The target is a T9SS type A sorting domain-containing protein from Flavobacterium, or possibly one domain of it.

Target sequence: MSFDVQVAIALSPNPSNGELIKINSNLELDVIELYAVNGQLVQKIEQPTRVGEVYELKNLEKGFYLAKITTGAQSVIKKIIVQ

Starting minibinder sequence: QNSYFSVNLSEDIKKAKKEWKKYGKKLGISLEFYEAIFKALAFFKIIEGEIDKPSFKKLYDKKEVKEYRKNAKKRIKELKKIIKKFKKLYKKLQ

Folding the sequences together gives this model.
């Protein structure tokens, strides 16, 4: 039985100006992968560090991204808009 | 919360494992490869669904939107074709 990780992971702000995007979760995230619209991996963070329940993405350029976030055996995709 | 967009890949992974057990495992193809194919399918289906939304179109010009749509459709077609070839190869071995 899988848990619904979609509700346990929240990103803000979104849309963002790209300086800082906070990923709020009480889950231990294993990998955060950021993909451009063409499928190219732009950034990969393995065993990301958190402060409290917050992980950070910094200094993103304007564009549409899909963040693939993996926790245990589960993965979720979140939309990110930087404008 | 500004945006509550999310797609859980659990069902895509379950489907990949089911298809792998049925066809891929018997062909000696790795589960990881099957999972990668199904994850990529889910990825480009998400892109295909976003391309016509105002939030996407504000980021890119008309030529870029057209090219990203074409690429997403091409990738989906290629990935489905790989799955279909595995089914055909399995049938030849029976």
């Amino acid at each position: 039985m899988s848990f619904d990780v979609q509700v346990a992971i929240a990103l803000s702000p979104n849309p963002s100006n790209g300086e800082l995007i906070k990923i709020n979760s009480n889950l231990e995230l294993d990998v955060i992968e950021l993909y451009a619209v063409n499928g190219q991996l732009v950034q990969k963070i393995e065993q990301p560090t958190r402060v409290g329940e917050v992980y950070e993405l910094k200094n993103l350029e304007k564009g549409f991204y899909l963040a693939k976030i993996t926790t245990g055996a589960q993965s979720v995709i979140k939309k990110i808009i930087v404008q | 919360q500004n945006s509550y967009f999310s797609v859980n890949l659990s069902e895509d992974i379950k489907k990949a494992k089911k298809e792998w057990k049925k066809y891929g495992k018997k062909l000696g193809i790795s589960l990881e490869f099957y999972e990668a194919i199904f994850k990529a399918l889910a990825f480009f289906k998400i892109i295909e669904g976003e391309i016509d939304k105002p939030s996407f179109k504000k980021l890119y010009d008309k030529k870029e939107v057209k090219e990203y749509r074409k690429n997403a459709k091409k990738r989906i077609k290629e990935l489905k074709k790989i799955i279909k070839k595995f089914k055909k190869l399995y049938k030849k071995l029976q």

Every complex described here is a computer model, and every outcome is a prediction from those models, not a measurement.

The first mutant changes binder Phe5 to Ala, Leu9 to Phe and Ile47 to Tyr. Predicted affinity is far lower than for the starting design, the current parent, and the mutant cannot be placed reliably on the target. In the parent, Phe5 lies against target Lys78 and Lys79, while Leu9 touches target Lys68, Ser75 and Ile77 and makes a backbone hydrogen bond with Ser75. Ile47, on the binder's second helix, meets the hydrophobic target residues Val37, Phe64 and Leu66. Lost surface or crowding could each be responsible.

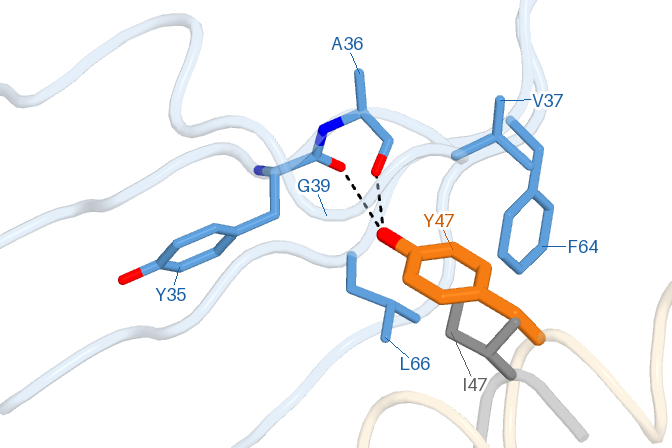
Ile47 to Tyr near target Val37, Phe64 and Leu66, with the old side chain gray, the new one orange and target residues blue. Here and below, any dashes link polar atoms that lie close in one sampled model; the text goes by what most predictions agree on, which may be fewer bonds.

Next, Ser6 goes to Phe, Phe44 to Arg and Phe56 to Tyr. The modelled interface deteriorates sharply, leaving no dependable binding arrangement. The parent's Ser6 touches target Gln6 and hydrogen-bonds to target Lys78, a bond that a phenyl side chain cannot make. Phe44 covers target Asn38 and Gly39, and Phe56 meets target Val37 and Phe64, where added charge or polarity may be unwelcome.

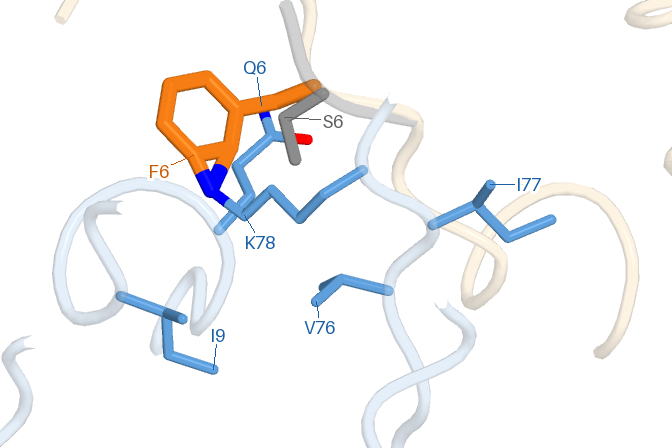
Ser6 to Phe, with target Gln6, Ile77 and Lys78.

With Asn2 to Asp, Lys14 to Leu and Phe44 to Tyr, predicted affinity is essentially unchanged, and the parent is kept. Asp2 forms a salt bridge with target Lys78, and binder Phe5 and Asn8 gain backbone hydrogen bonds. Tyr44, however, only grazes target Asn38 and Gly39, and position 14 stays off the interface. The gains and the loss may cancel.

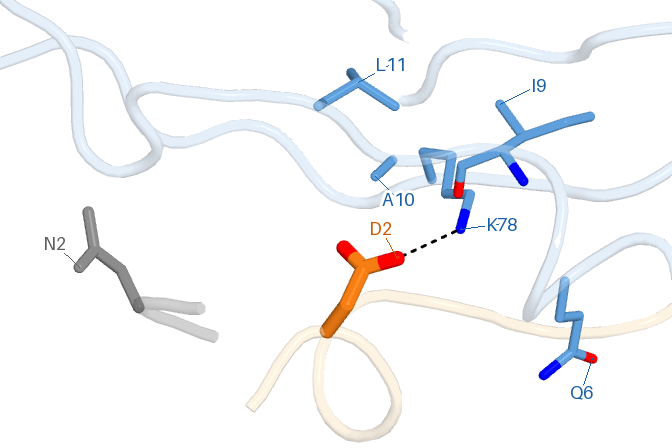
Asn2 to Asp near target Gln6 and Lys78, with the old binder overlaid on the new pose.

A mutant combining Val7 to Ala, Ile47 to Leu and Leu59 to Ala is expected to be a much weaker binder, and its placement is uncertain. The parent's Val7 pairs with target Ile77 through the backbone, which alanine could also do, though it favors extended conformations less. Leu47 reshapes a hydrophobic contact. Ala59 removes most of a third-helix side chain that spans target Lys62, Gly63, Phe64, Ile81 and Gln83.

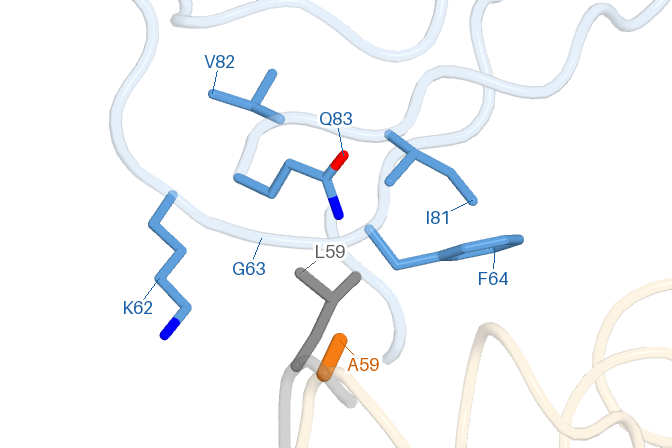
Leu59 to Ala, overlaid on the parent's pose, with target Gly63, Phe64 and Ile81.

When Ser6 becomes Glu and Leu9 becomes Phe, the modelled interaction gets weaker. Glutamate might seem a natural partner for target Lys78, yet Glu6 loses the hydrogen bond that serine makes there. Phe9 keeps only target Ile77 and gives up the backbone bond to target Ser75. The binder's N-terminal loop appears to sit less closely along the target strand.

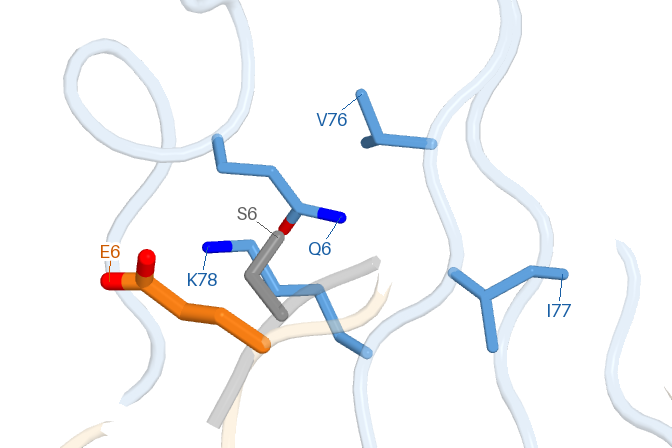
Ser6 to Glu, with target Gln6, Ile77 and Lys78.

Changing Leu9 to Gly and Phe56 to Asp makes the modelled interaction much weaker, and the binder shifts position. Gly9 loses leucine's contacts and merely brushes target Gln6. Asp56 hydrogen-bonds to target Gln83 but leaves target Val37 and Phe64. The new polar bond is probably poor compensation for the hydrophobic contact lost.

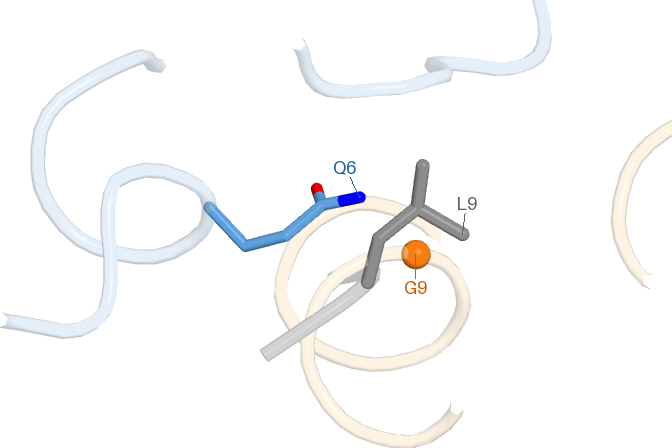
Leu9 to Gly near target Gln6, with the old binder overlaid on the new pose.

The next substitutions are Ser3 to Lys, Glu50 to Ser and Ser55 to Ala. Predicted affinity is lower. Lys3 drops the contact with target Asn14, while Ala55 settles against target Ile81. Ser50 still touches target Phe64, but its link to target Lys79 is now a hydrogen bond instead of a salt bridge. Adding positive charge and removing negative charge plausibly suits this lysine-rich surface poorly.

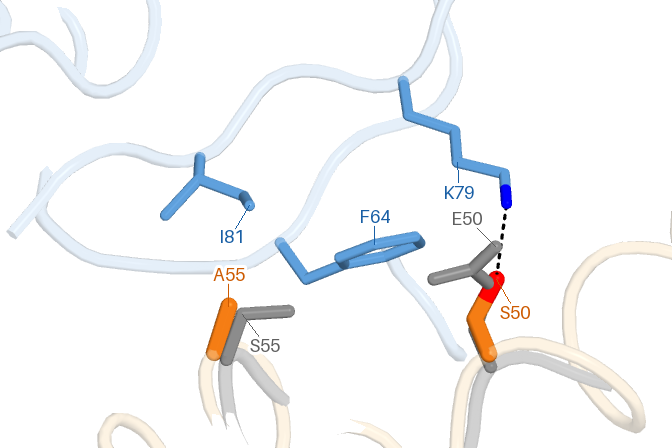
Glu50 to Ser and Ser55 to Ala, with target Phe64, Lys79 and Ile81.

With Ser3 to Leu, Phe5 to Pro and Lys45 to Tyr, the modelled interface deteriorates. None of the new residues holds a lasting contact. Position 45 has none in the parent either, so the likelier cost is in the loop, where Leu3 leaves target Asn14 and Pro5 leaves target Lys78 and Lys79. A phenyl ring can lie along the hydrocarbon stems of lysines, whereas proline is short and constrains the backbone.

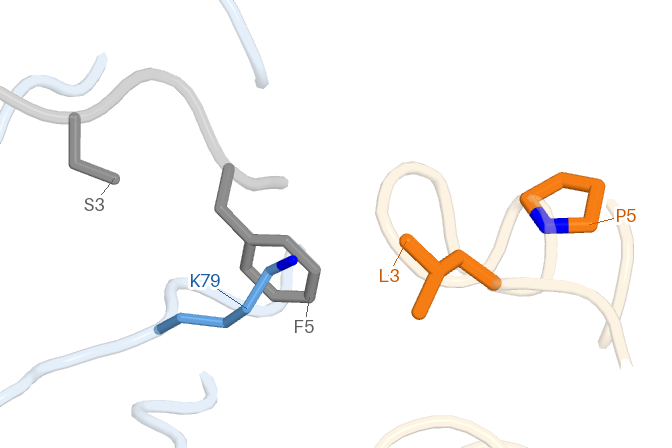
Phe5 to Pro and Ser3 to Leu, with target Lys79 and the old binder overlaid on the new pose.

Phe44 to Trp, Ile47 to Met and Ser55 to Glu come next. This mutant is expected to be a stronger binder and becomes the parent, carrying all three forward. Trp44 and Met47 keep their predecessors' partners, so the contacts alone say little about why. The broader indole may cover target Asn38 and Gly39 more fully, and flexible methionine may fit more closely among target Val37, Phe64 and Leu66. Glu55 rests against target Ile81 and brings negative charge near target Lys79.

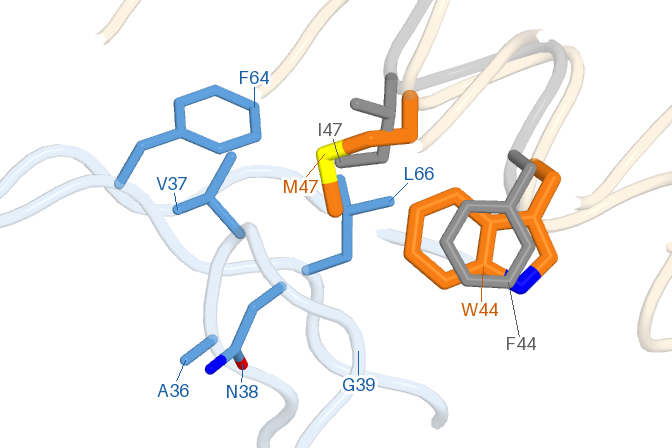
Ile47 to Met and Phe44 to Trp, with target Val37, Asn38, Gly39, Phe64 and Leu66.

In the new parent, Leu59 goes to Gly and Tyr68 to Glu. Predicted affinity is much lower, and no trustworthy complex emerges. Glycine removes the side chain that covers target Gly63, Phe64 and Ile81, and it tends to destabilize helices. Glu68, on the fourth helix, puts a charge where an aromatic ring meets target Val37. Either could undermine the interface.

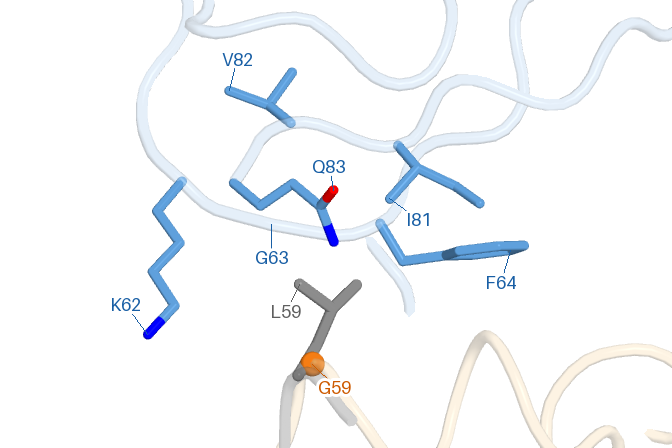
Leu59 to Gly, with target Gly63, Phe64, Ile81 and Gln83.

Combining Phe5 to Pro, Ser6 to Glu and Leu9 to Phe makes the modelled interaction weaker. Pro5 again loses both target lysines. Glu6 touches target Lys78 without a salt bridge and leaves target Gln6. Phe9 reaches target Lys68, Ser75 and Ile77 but again lacks the backbone bond to Ser75, suggesting that side-chain contact does not make up for backbone pairing.

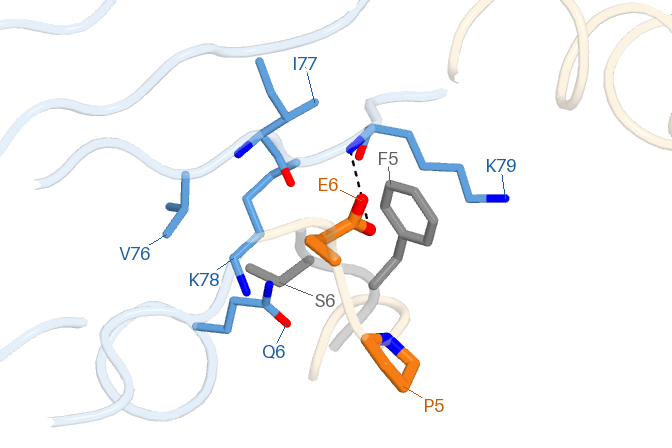
Ser6 to Glu and Phe5 to Pro, with target Gln6, Lys78 and Lys79.

A mutant with Phe43 to Tyr, Glu50 to Asp and Glu55 to Leu is expected to be a weaker binder. Tyr43 retains target Tyr35 and Leu66 and adds hydrogen bonds to the backbone of target Ala36 and Gly39. The shorter Asp50 keeps the salt bridge to target Lys79 but loses target Phe64, while Leu55 keeps target Ile81 but removes a negative charge. Binder Trp44 also loses target Asn38, and Phe5 loses target Lys78. These losses seem to outweigh the added hydrogen bonds.

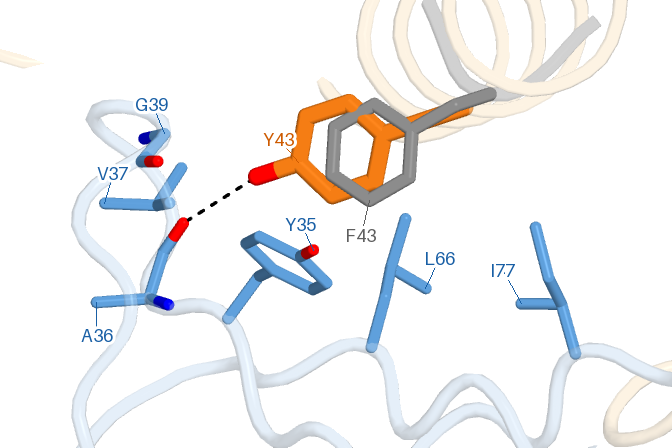
Phe43 to Tyr, with target Tyr35, Ala36, Gly39 and Leu66.

When Asn8 changes to Ile and Trp44 returns to Phe, the modelled interface deteriorates severely. Phe44 still covers target Asn38 and Gly39, but Ile8 leaves target Gln6. Binder Phe5 and Ser6 also lose target Lys78, and Val7 loses its backbone bond to target Ile77. Since the starting design holds these contacts with Phe44, Ile8 is the likelier cause of the loosened loop.

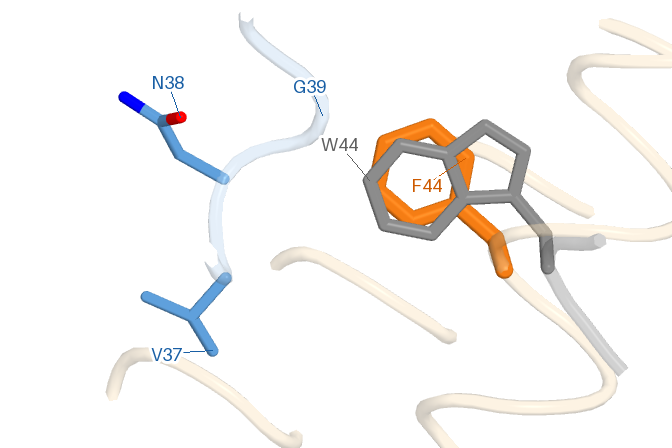
Trp44 to Phe, with target Val37, Asn38 and Gly39.

Ser6 to Leu, Met47 to Val and Tyr60 to Phe together give a far lower predicted affinity, with no credible docked arrangement. Leu6 brings a greasy side chain to target Gln6 and Lys78, and Val47 has less reach toward target Val37, Phe64 and Leu66. Phe60 lacks the hydroxyl with which tyrosine can bond to the backbone of target Phe64. Their separate costs are unknown.

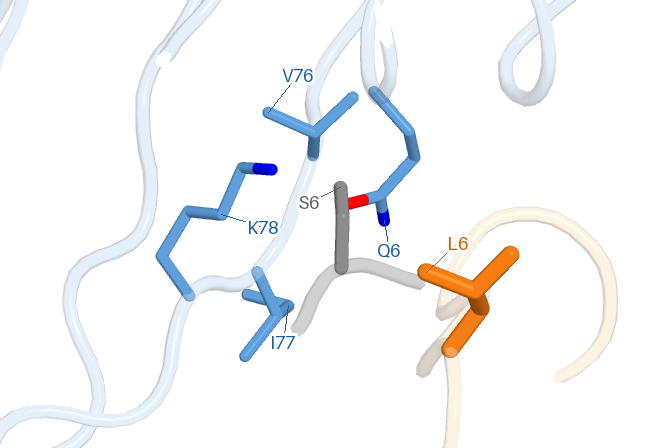
Ser6 to Leu, with target Gln6, Ile77 and Lys78.

With Gln1 to Asn, Phe43 to Arg and Leu59 to Arg, the modelled interaction gets weaker. Position 1 has little contact to lose. Arg43 keeps target Tyr35 but leaves target Leu66, and Arg59 retains only target Ile81 of leucine's partners. Both arginines bring positive charge to largely nonpolar sites flanked by target lysines, probably a poor match.

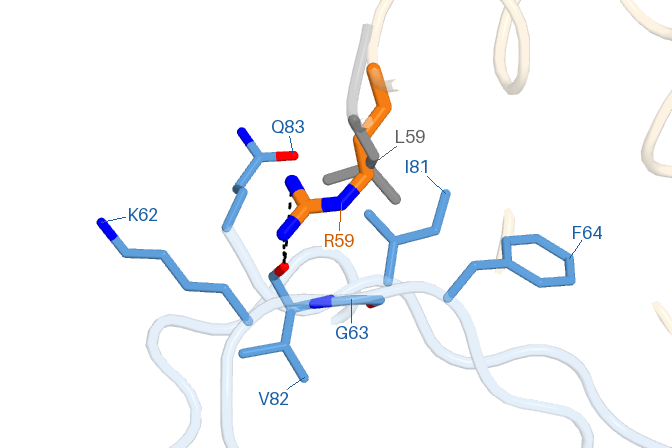
Leu59 to Arg, with target Lys62, Gly63, Phe64 and Ile81.

The pairing of Phe43 to Asn and Leu59 to Val is expected to be a far weaker binder. Asn43 only skims target Tyr35, Leu66 and Ile77. Val59 touches just target Gly63, losing target Phe64 and Ile81 among others. Hydrophobicity alone appears insufficient at position 59, where leucine's length may also matter.

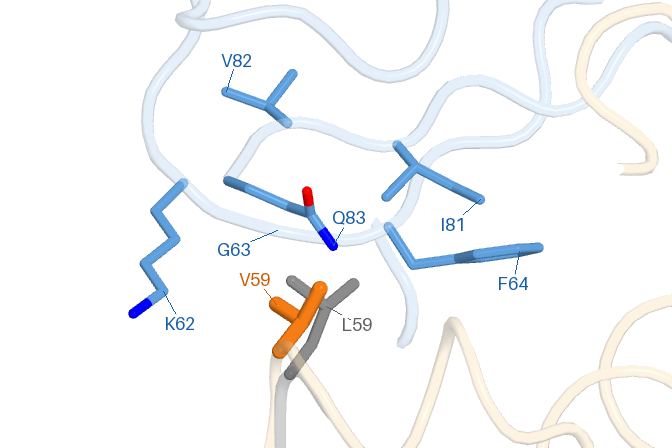
Leu59 to Val, with target Gly63, Phe64 and Ile81.

Changing Phe43 to Val and Phe56 to Val improves the modelled interface, and both substitutions pass into the new parent. Val43 makes only light contact with target Leu66, Lys68 and Ile77, and Val56 keeps target Phe64 but leaves target Val37. Elsewhere, binder Tyr60 gains target Val37, Tyr68 gains target Asn38, and Ser6 regains its hydrogen bond to target Lys78, though Glu55 and Leu59 lose some contact. Smaller nonpolar side chains may let their neighbors settle more favorably. Val43 is about as loosely engaged as Asn43 in the previous mutant, so its own contacts do not explain the gain.

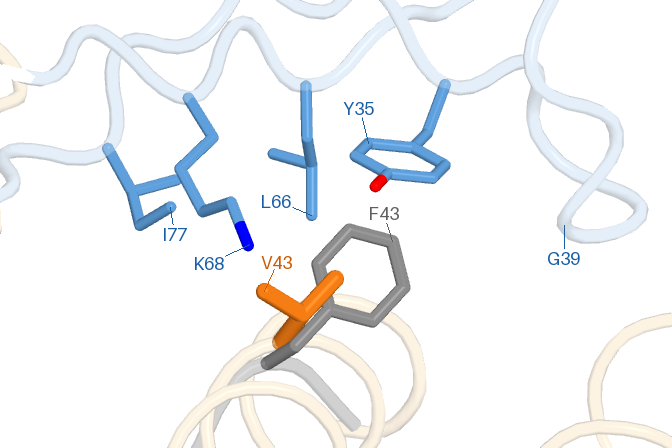
Phe43 to Val, with target Tyr35, Leu66, Lys68 and Ile77.

Leu9 to Phe, Ile13 to Leu and Val43 back to Phe lower the predicted affinity. Phe9 touches target Ser75 and Ile77 but once more lacks the backbone bond, and Leu13 loses a faint contact with target Ala73. Phe43 recovers target Tyr35 and Leu66. However, binder Ser6 loses its hydrogen bond to target Lys78, and binder Lys39 comes close to the like-charged target Lys68. A disturbed loop may again be part of the cost.

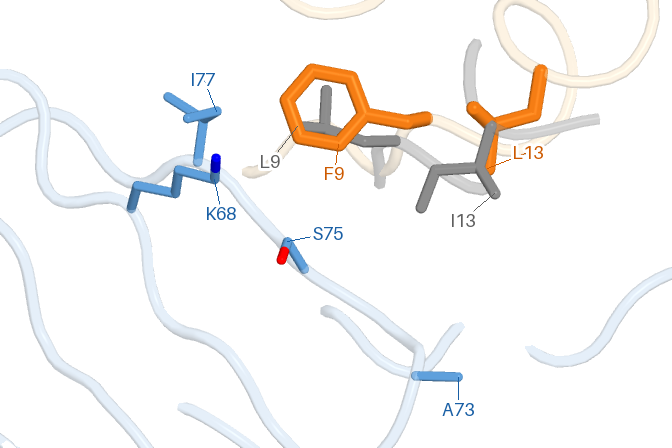
Leu9 to Phe and Ile13 to Leu, with target Lys68, Ala73, Ser75 and Ile77.

The best design overall therefore carries Phe43 to Val, Phe44 to Trp, Ile47 to Met, Ser55 to Glu and Phe56 to Val. Its interface is modelled with confidence, and its predicted affinity is far higher than that of the starting design.

Final sequence: QNSYFSVNLSEDIKKAKKEWKKYGKKLGISLEFYEAIFKALAVWKIMEGEIDKPEVKKLYDKKEVKEYRKNAKKRIKELKKIIKKFKKLYKKLQ

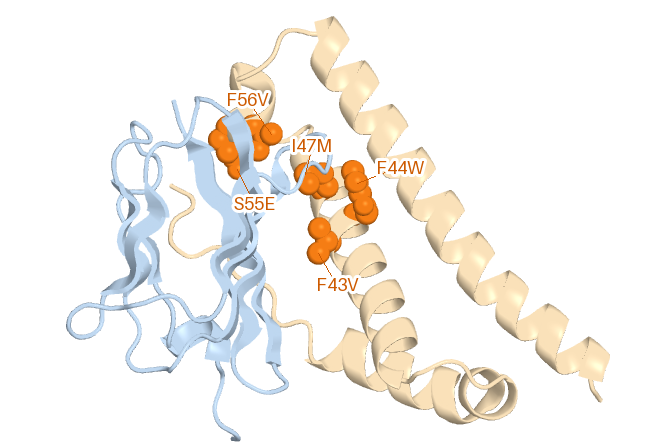
The final complex, with the target pale blue, the binder pale orange and side chains that differ from the start as orange spheres.

Because the substitutions come in groups, the preferences at single positions remain inferences. Along the target strand from Ser75 to Lys79, the predictions favor a binder loop that keeps its backbone bonds at Val7 and Leu9, with an aromatic Phe5 against the lysines and small polar Ser6 and Asn8 beside target Gln6. Over the hydrophobic face formed by target Val37, Phe64, Leu66, Ile77 and Ile81, they favor nonpolar residues of fitting size: Ile46, flexible Met47, the full reach of Leu59, and compact valines at 43 and 56. Trp44 and Tyr68 supply aromatic cover around target Val37 to Gly39, Tyr60 bonds to the backbone of target Phe64, and Glu50 and Glu55 both form salt bridges with target Lys79 in the final model.

The predictions disfavor proline at binder position 5, larger residues at 6, phenylalanine or glycine at 9, a shorter side chain at 50 or 59, and charged residues on the hydrophobic face. They give little reward for extra hydrogen bonds when close nonpolar contact is lost alongside them.